# Substitutions in a minibinder against a CENP-V/GFA domain protein

The target was a CENP-V/GFA domain-containing protein from Myxococcota.

Target sequence: MAQHADAPPADKKKHTGSCHCGKVRFEVLADLSGGGNRCNCTLCTKLNGTWVYTAPAEFTLLSDEDTCSTYAQPGRAAKRYFCKACGVHLFGRDHLEELGGDFVAVNLNCFDDLDPSTVTPHHWDGRHDNWEGGTRDTPWPIFTT

Starting binder: NKKKKRRKRRLKKQLKRILKRKKKVKRKLKKRSGGDGDDEKGAPLMFFYNRLKRQYKALKKLLKELEDDDQ

Co-folded model of the target and the binder:
């Protein structure tokens, strides 16, 4: 919310989500009008998620946190959350000063009230740190000559 | 006319702040470019940068509409 104080309000809606077995459940306030985010970095490729980014206050875990297992790469603050029972990856918590500090990356494929075909994916080339290259309508190749 | 001038002044201040933040984020994105690769934090930073760009465009349009209403 604070990072939007200088501009017109974003079109945020409440979404509910869950893992496959239903043991992990959440609510999130998110603006999907700008589409979803996919990245070809190794972690994002293996997780196979489409991300939306929110402030921690906009994300509410409705189940006990101990229903999740976590993964954190050594030396990194990022923590990814998975259902202990069915293995589905639902969200991650991380930190970027530019976003006001902490943020949540939510896998919108876990939303129970969303048809993913209605959300345009934007493909980033994180494999090569090619952020100035912008997005493509299709994934960036990971093997370049 | 006084109310409209105040609104325009507020919008111009907002535009200056957003432009400053946009430039700061762009500089940090340049620092993240061309490294060893495989950085998952670039995507959320690019998402924030693109949001700032959209907000800037929307506020510029609103200011132009207010200036055009003076005719």
């Amino acid at each position: 919310m604070a990072q939007h104080a200088d501009a017109p309000p974003a079109d945020k809606k409440k979404h509910t989500g869950s893992c496959h077995c239903g043991k992990v459940r959440f609510e999130v306030l998110a603006d999907l009008s700008g589409g979803g985010n996919r990245c070809n970095c190794t972690l994002c490729t293996k997780l196979n998620g489409t991300w939306v980014y929110t402030a921690p206050a906009e994300f509410t875990l409705l189940s006990d946190e101990d229903t999740c297992s976590t993964y954190a790469q050594p030396g990194r603050a990022a923590k990814r959350y998975f259902c202990k029972a069915c293995g589905v990856h639902l969200f991650g918590r991380d930190h970027l000063e530019e976003l006001g500090g902490d943020f949540v990356a939510v896998n919108l494929n876990c939303f129970d009230d969303l048809d993913p075909s209605t959300v345009t994916p934007h493909h980033w080339d994180g494999r090569h740190d090619n952020w100035e290259g912008g997005t493509r309508d299709t994934p960036w190749p990971i093997f370049t000559t | 006319n006084k109310k409209k001038k105040r609104r325009k002044r507020r919008l111009k201040k907002q535009l200056k702040r957003i432009l400053k933040r946009k430039k700061k984020v762009k500089r940090k994105l340049k620092k993240r470019s061309g490294g060893d690769g495989d950085d998952e934090k670039g995507a959320p930073l690019m998402f924030f940068y693109n949001r700032l760009k959209r907000q800037y465009k929307a506020l510029k349009k609103l200011l132009k509409e207010l200036e055009d209403d003076d005719q």

All structures and binding outcomes here are computer predictions based on a model's scoring of the interface, and none was measured.

## Trial 1

S33W+L45Y+M46W changed a loop serine at the edge of the interface and two residues of the binder's second helix. L45 had rested against target E98, and M46 against target W124 and W131. Predicted affinity was lower, and the parent was kept. The variant could not be placed reliably, perhaps because the larger rings crowded the interface.

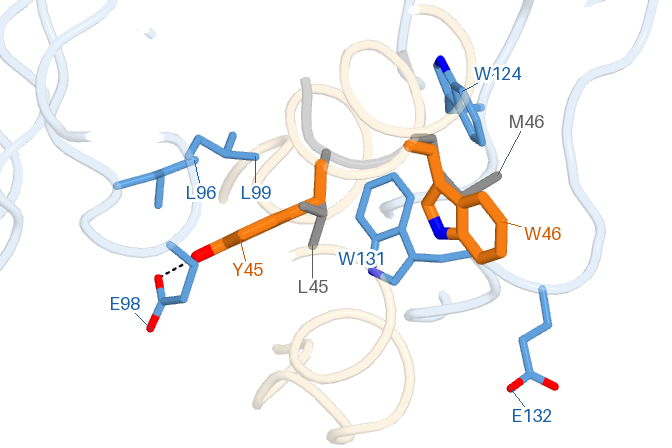
L45Y and M46W near target E98, W124 and W131, with old side chains gray, new ones orange and target residues blue. These views use one predicted model apiece and draw its polar contacts as dashes; the discussion ignores those that don't recur across predictions.

## Trial 2

G34Y+E40T+R51N altered a backbone hydrogen bond partner of target D129 (G34), a salt bridge partner of target R76 (E40) and an arginine near target K12 (R51). The modelled interaction got weaker, so the parent stood. Without a dependable pose, the cause remained unclear.

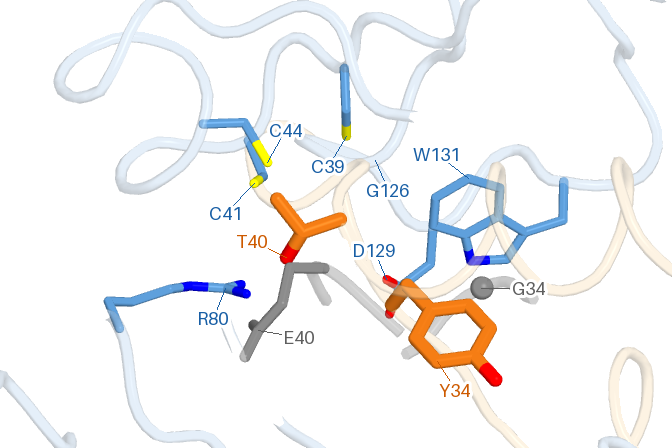
E40T and G34Y laid onto the parent's pose, near target C41, R80 and D129.

## Trial 3

In G37A+F47Y+A58V, the backbone of G37 had bonded to target D129, F47 had leaned on target Y53, and A58 had made no lasting contact. The variant was inferior by the score and was dropped. Its binding mode was uncertain, though losing a glycine may have restricted the loop.

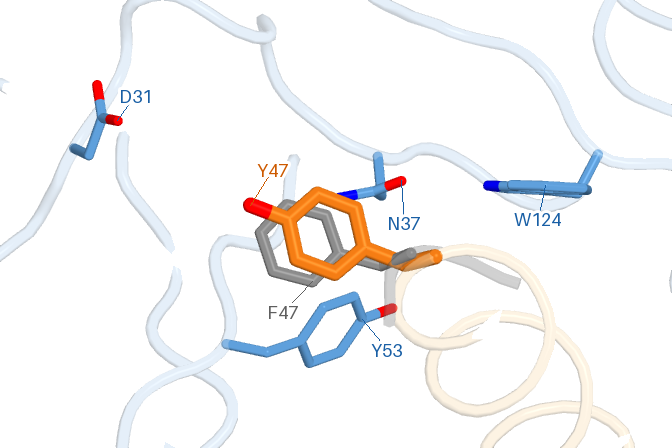
F47Y near target N37, Y53 and W124.

## Trial 4

S33I+G37N+G42M replaced small residues in and just after the binder's loop. S33 and G42 had grazed target W131, and G37 had bonded to target D129. Predicted affinity fell, and the parent remained. No reliable complex emerged, possibly because this stretch had little room for bulk.

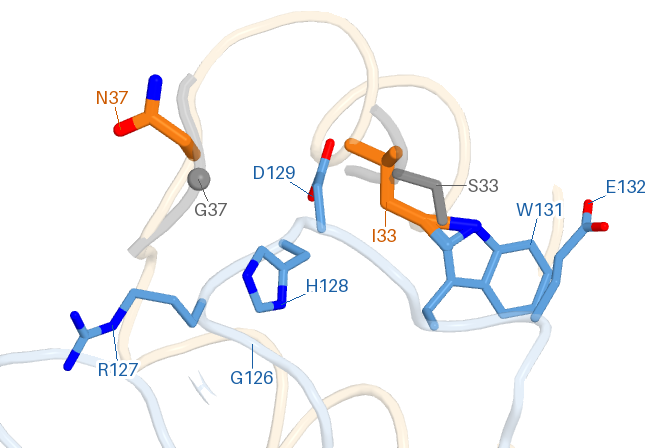
S33I and G37N near target D129, W131 and E132.

## Trial 5

L29F+E40P changed a first-helix leucine touching target W131 and the glutamate paired with target R76. The modelled interaction weakened, and neither substitution was kept. The pose was unresolved. As in trial 2, E40 had lost its charge, which hinted that an acid was useful there.

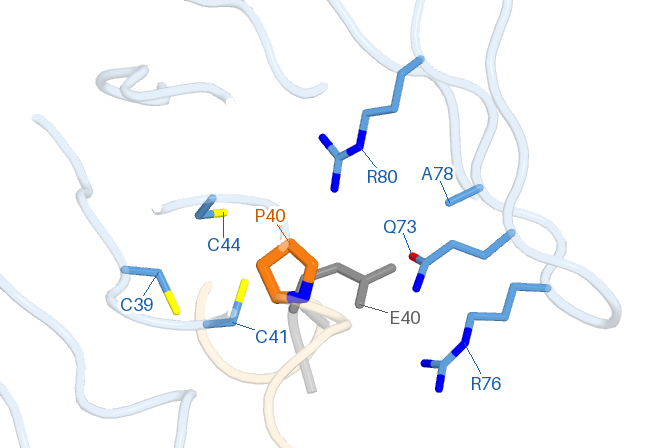
E40P near target Q73, R76 and R80.

## Trial 6

Q14V+D38L replaced two polar side chains. Q14 had hydrogen-bonded to the backbone of target D6, while D38 had bonded to target T42 and formed a salt bridge with target R127. By the score, the variant was inferior, and it was discarded. It had no trustworthy pose, but a plausible cause was that neither new side chain could make those polar bonds.

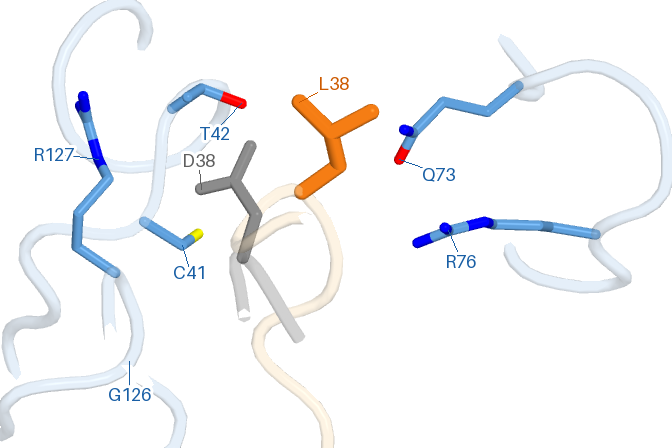
D38L near target C41, T42 and R127.

## Trial 7

R32I+R54E removed two arginines, one in each helix. R32 had brushed target L96, D129 and W131, and R54 had brushed target G34. Predicted affinity was about the same, and the parent was retained. I32 stayed peripheral, and E54 made no lasting contact. Binder G34 lost its backbone bond to target D129 while other contacts formed, suggesting that this bond was replaceable.

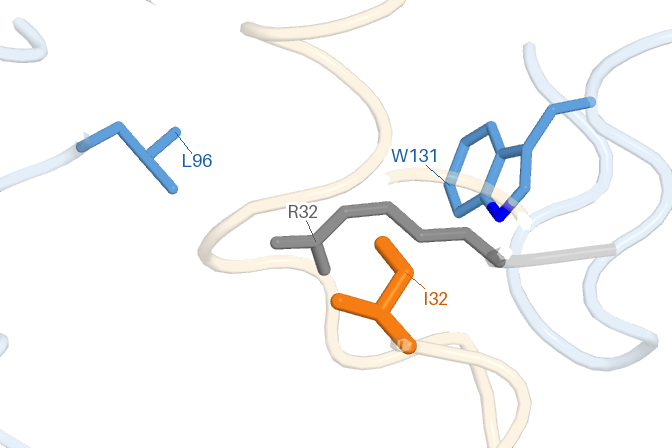
R32I near target L96 and W131.

## Trial 8

G34A+F47R changed the glycine bonded to target D129 and the ring lying against target Y53. The modelled interaction was weaker, leaving the parent in place. The model found no convincing pose. Arginine may have suited the aromatic contact poorly, or alanine may have constrained the loop.

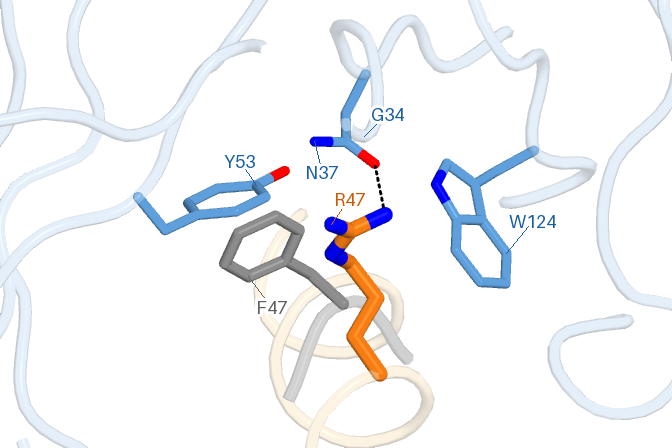
F47R near target N37, Y53 and W124.

## Trial 9

A43M+Q55H enlarged two second-helix residues. A43 had touched target W124, and Q55 had touched target A7. Predicted affinity was higher, and the variant became the parent.

M43 reached target N37, C39, W51, W124 and W131, apparently filling a largely hydrophobic pocket that alanine had left open. H55 lay along target D6, A7 and P8, hydrogen-bonding to the backbone of D6 and A7. Either substitution could have supplied the gain.

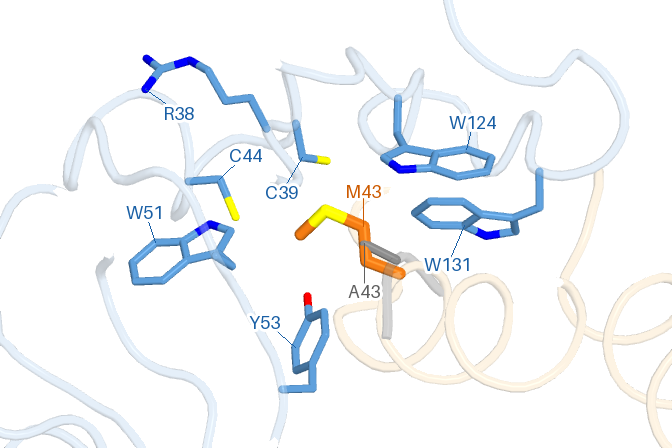
A43M near target C39, W51, W124 and W131.

## Trial 10

K28R+K41E+F47Y came next. K28 had formed a salt bridge with target E98, and F47 had touched target Y53. K41 had paired with target D94, bonded to the backbone of target H95 and touched target L96. The variant was superior by the score, and all three substitutions were carried forward.

R28 and Y47 preserved the old contacts, and binder L29 regained a contact with target W131 lost in trial 9. E41 still touched L96 but gave up the polar bonds and put a negative charge near D94, so the contacts did not readily explain the gain.

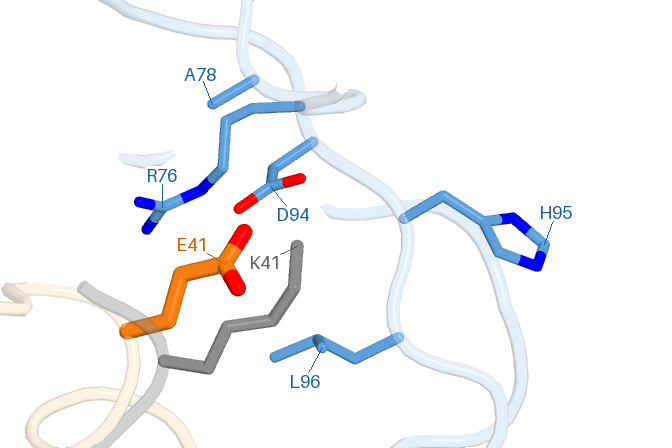
K41E near target R76, D94, H95 and L96.

## Trial 11

K22L+L52F replaced a first-helix lysine with no steady partner and a second-helix leucine touching target D6. The modelled interaction got stronger, making this the new parent.

L22 also stayed clear of the target. F52 contacted target A2, D6, A7 and L99, and binder F48 gained a contact with target Y53. The broader ring was the likelier contributor, since it linked the target's N-terminal segment to L99, though it was not tested alone.

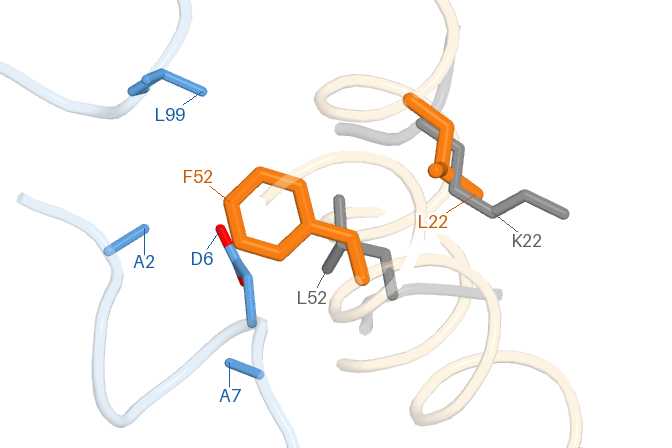
L52F and K22L, with target A2, D6, A7 and L99.

## Trial 12

Q14R+P44N changed a glutamine now bonded to the backbone of target A5 and a proline seated against target Y53 and F103. Predicted affinity rose, and both substitutions entered the parent.

R14 only grazed A5, whereas N44 kept both aromatic contacts and added a hydrogen bond to Y53. The binder's loop also rearranged, with G37 and D38 making backbone bonds to target T42 and L43. The bond to Y53, the loop shift or both may have helped.

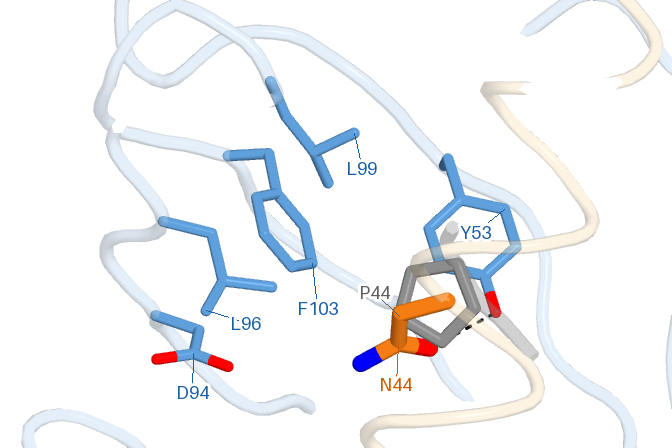
P44N near target Y53, L96 and F103.

## Trial 13

In S33K+R51Q, S33 had skimmed target D129, while R51 had rested on target P8 and bonded to its backbone. The variant was level with the parent by the score and was not adopted. K33 remained marginal, and Q51 only brushed target D6 to P8. Binder H55 regained backbone bonds to target D6 and A7, perhaps compensating.

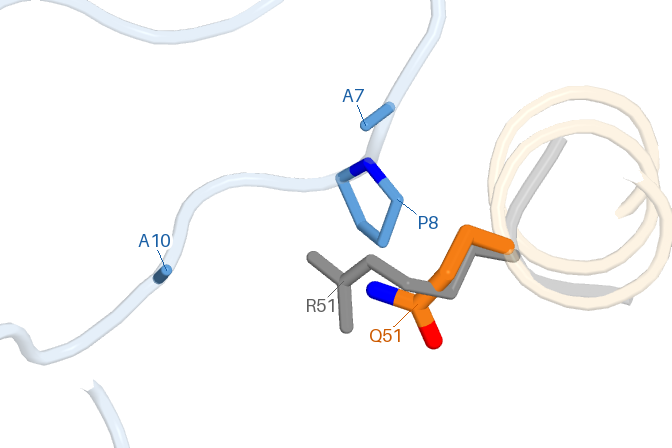
R51Q near target A7, P8 and A10.

## Trial 14

K24A+R51Q combined the same change at the P8 contact with removal of a lysine that had paired with target E97 and touched target E98. The modelled interaction was essentially unchanged, so the parent stayed. A24 still touched E98, and Q51 again made only glancing contact. Neither the E97 salt bridge nor the bond to P8 appeared essential.

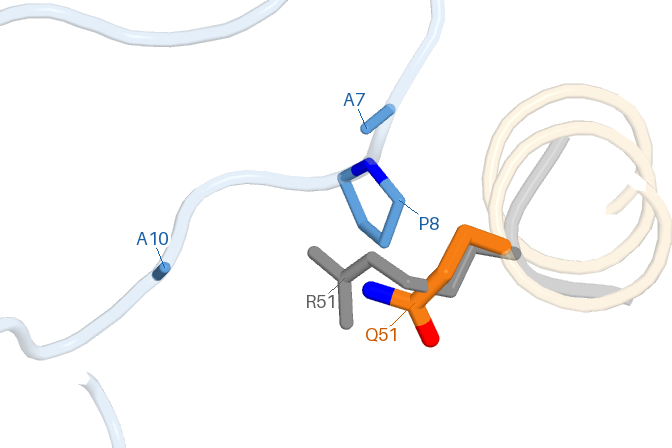
R51Q beside target A7, P8 and A10.

## Trial 15

R10E+R51Q+R54L replaced three arginines, of which only R51, at target P8, had a steady partner. Predicted affinity held about even, and the parent was kept. E10 made no lasting contact and Q51 loosened, while L54 settled against P8 and binder H55 bonded to the backbone of target D6 and A7. These may have offset the lost arginine contact.

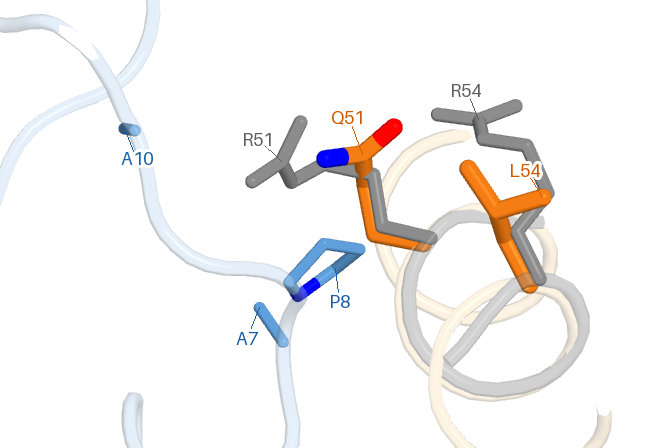
R51Q and R54L near target A7, P8 and A10.

## Trial 16

R51Q+A58M+L62E changed the arginine at target P8 and two later second-helix residues without steady contacts. The result was comparable by the score, and the parent continued. Q51 grazed target D6 and P8, M58 grazed P8 and P9, and E62 found no partner. This end of the helix seemed tolerant, with binder R54 and H55 picking up nearby contacts.

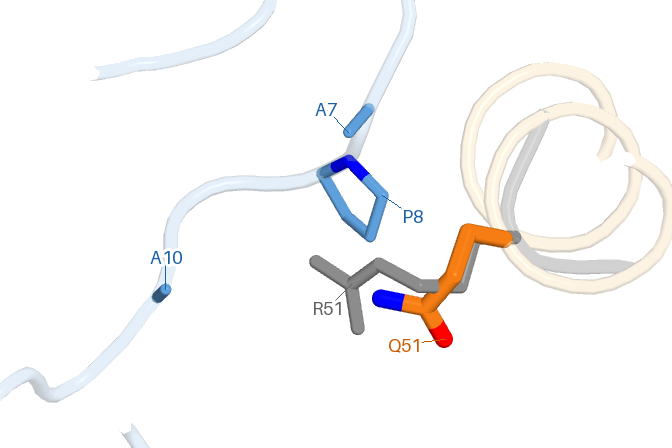
R51Q with target A7, P8 and A10.

## Trial 17

R21H+F48W+F52W changed three residues that all touched target L99. R21 had also formed a salt bridge with target D6, F48 had contacted target Y53 and F103, and F52 had contacted target D6 and A7. Predicted affinity was far lower, and the variant was rejected.

All three new side chains touched target M1, but H21 lacked the D6 salt bridge, W48 lost F103 and W52 lost L99. The larger rings may have displaced the target's N-terminal segment and disturbed a close fit, although no substitution could be blamed individually.

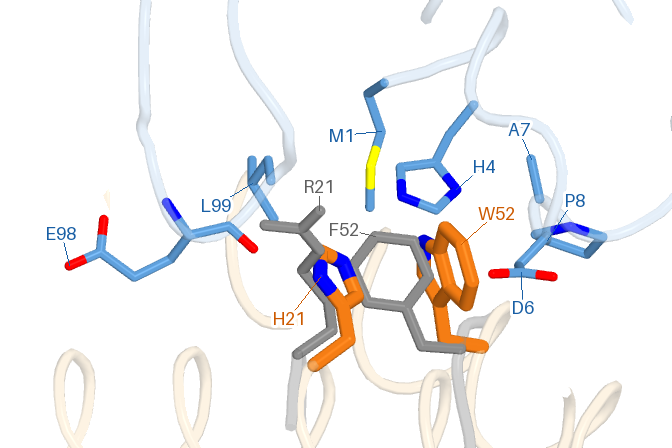
F52W and R21H near target M1, H4, D6, E98 and L99.

## Trial 18

N44P+R54L restored proline where asparagine had hydrogen-bonded to target Y53, and replaced an arginine with no lasting contact. The modelled interaction got weaker, so the parent was retained.

P44 touched target Y53 and F103 without the hydrogen bond, L54 touched target P8, and binder D38 lost its backbone bond to target L43. Since R54L had been tolerated in trial 15, position 44 was the likelier cause.

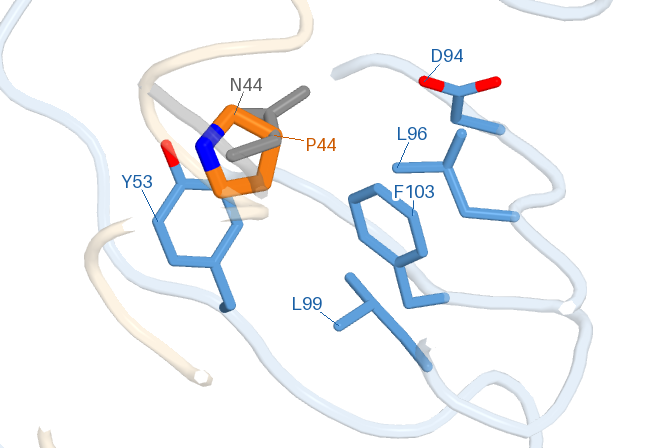
N44P near target Y53, L96 and F103.

## Trial 19

R21H+N44V replaced the arginine contacting target D6 and L99 and the asparagine bonded to target Y53. The variant was inferior by the score and was set aside.

H21 touched only target H4. V44 contacted target Y53, L96, L99 and F103 but could not form the side-chain hydrogen bond. This fitted a preference for asparagine over nonpolar residues at position 44, though losing R21 could also have explained the decline.

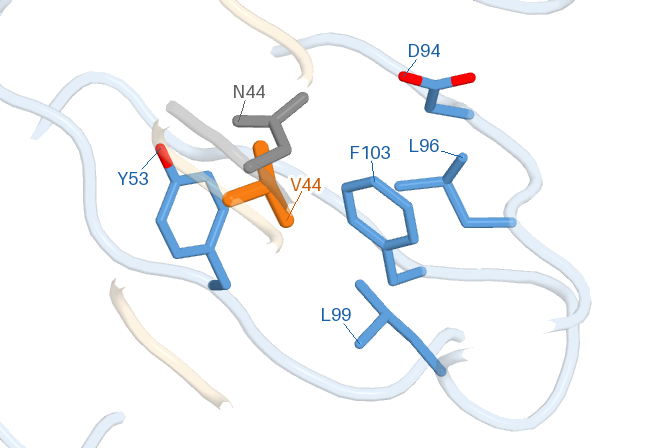
N44V near target Y53, L96, L99 and F103.

## The final design

The best design came from trial 12 and carried Q14R+K22L+K28R+K41E+A43M+P44N+F47Y+L52F+Q55H. Its predicted affinity was far higher than that of the starting binder, and its interface was modelled with confidence.

Final binder: NKKKKRRKRRLKKRLKRILKRLKKVKRRLKKRSGGDGDDEEGMNLMYFYNRFKRHYKALKKLLKELEDDDQ

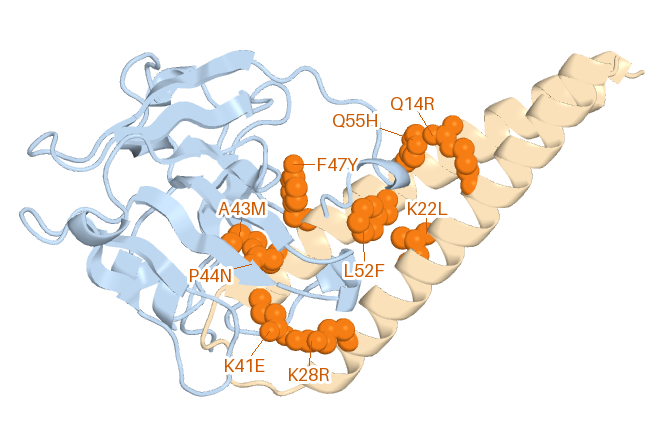
The final complex, with the target pale blue, the binder pale orange and side chains that differ from the start as orange spheres.

## What the target wants

The predictions favored a closely fitted second helix, although substitutions were always tested in groups and single-position preferences remain inferences. Binder position 43 suited a long, flexible hydrophobic side chain, with methionine reaching target C39, W51 and W124. Position 44 suited a small polar residue able to hydrogen-bond to target Y53. Around them, L45 covered target L96 and L99, M46 met target W124 and W131, and the rings of Y47 and F48 lay against target Y53. F52 and H55 held the target's N-terminal segment around D6 and A7.

Complementary charges flanked this core. Binder R17 and R21 paired with target D6, R28 with target E98, and R32 with target D129. Acids at binder positions 39 to 41 met target R76 and R80, and the glycine-rich loop made backbone bonds to target T42, L43 and D129. Binder positions 10, 24, 51, 54, 58 and 62 tolerated the changes tried without a predicted gain.

The predictions argued against larger rings at binder positions 48 and 52, proline or valine at 44, and histidine at 21. More tentatively, because those variants had no reliable pose, they also disfavored larger rings at 45 and 46, replacing the loop glycines at 34 and 37, and removing the acids at 38 and 40.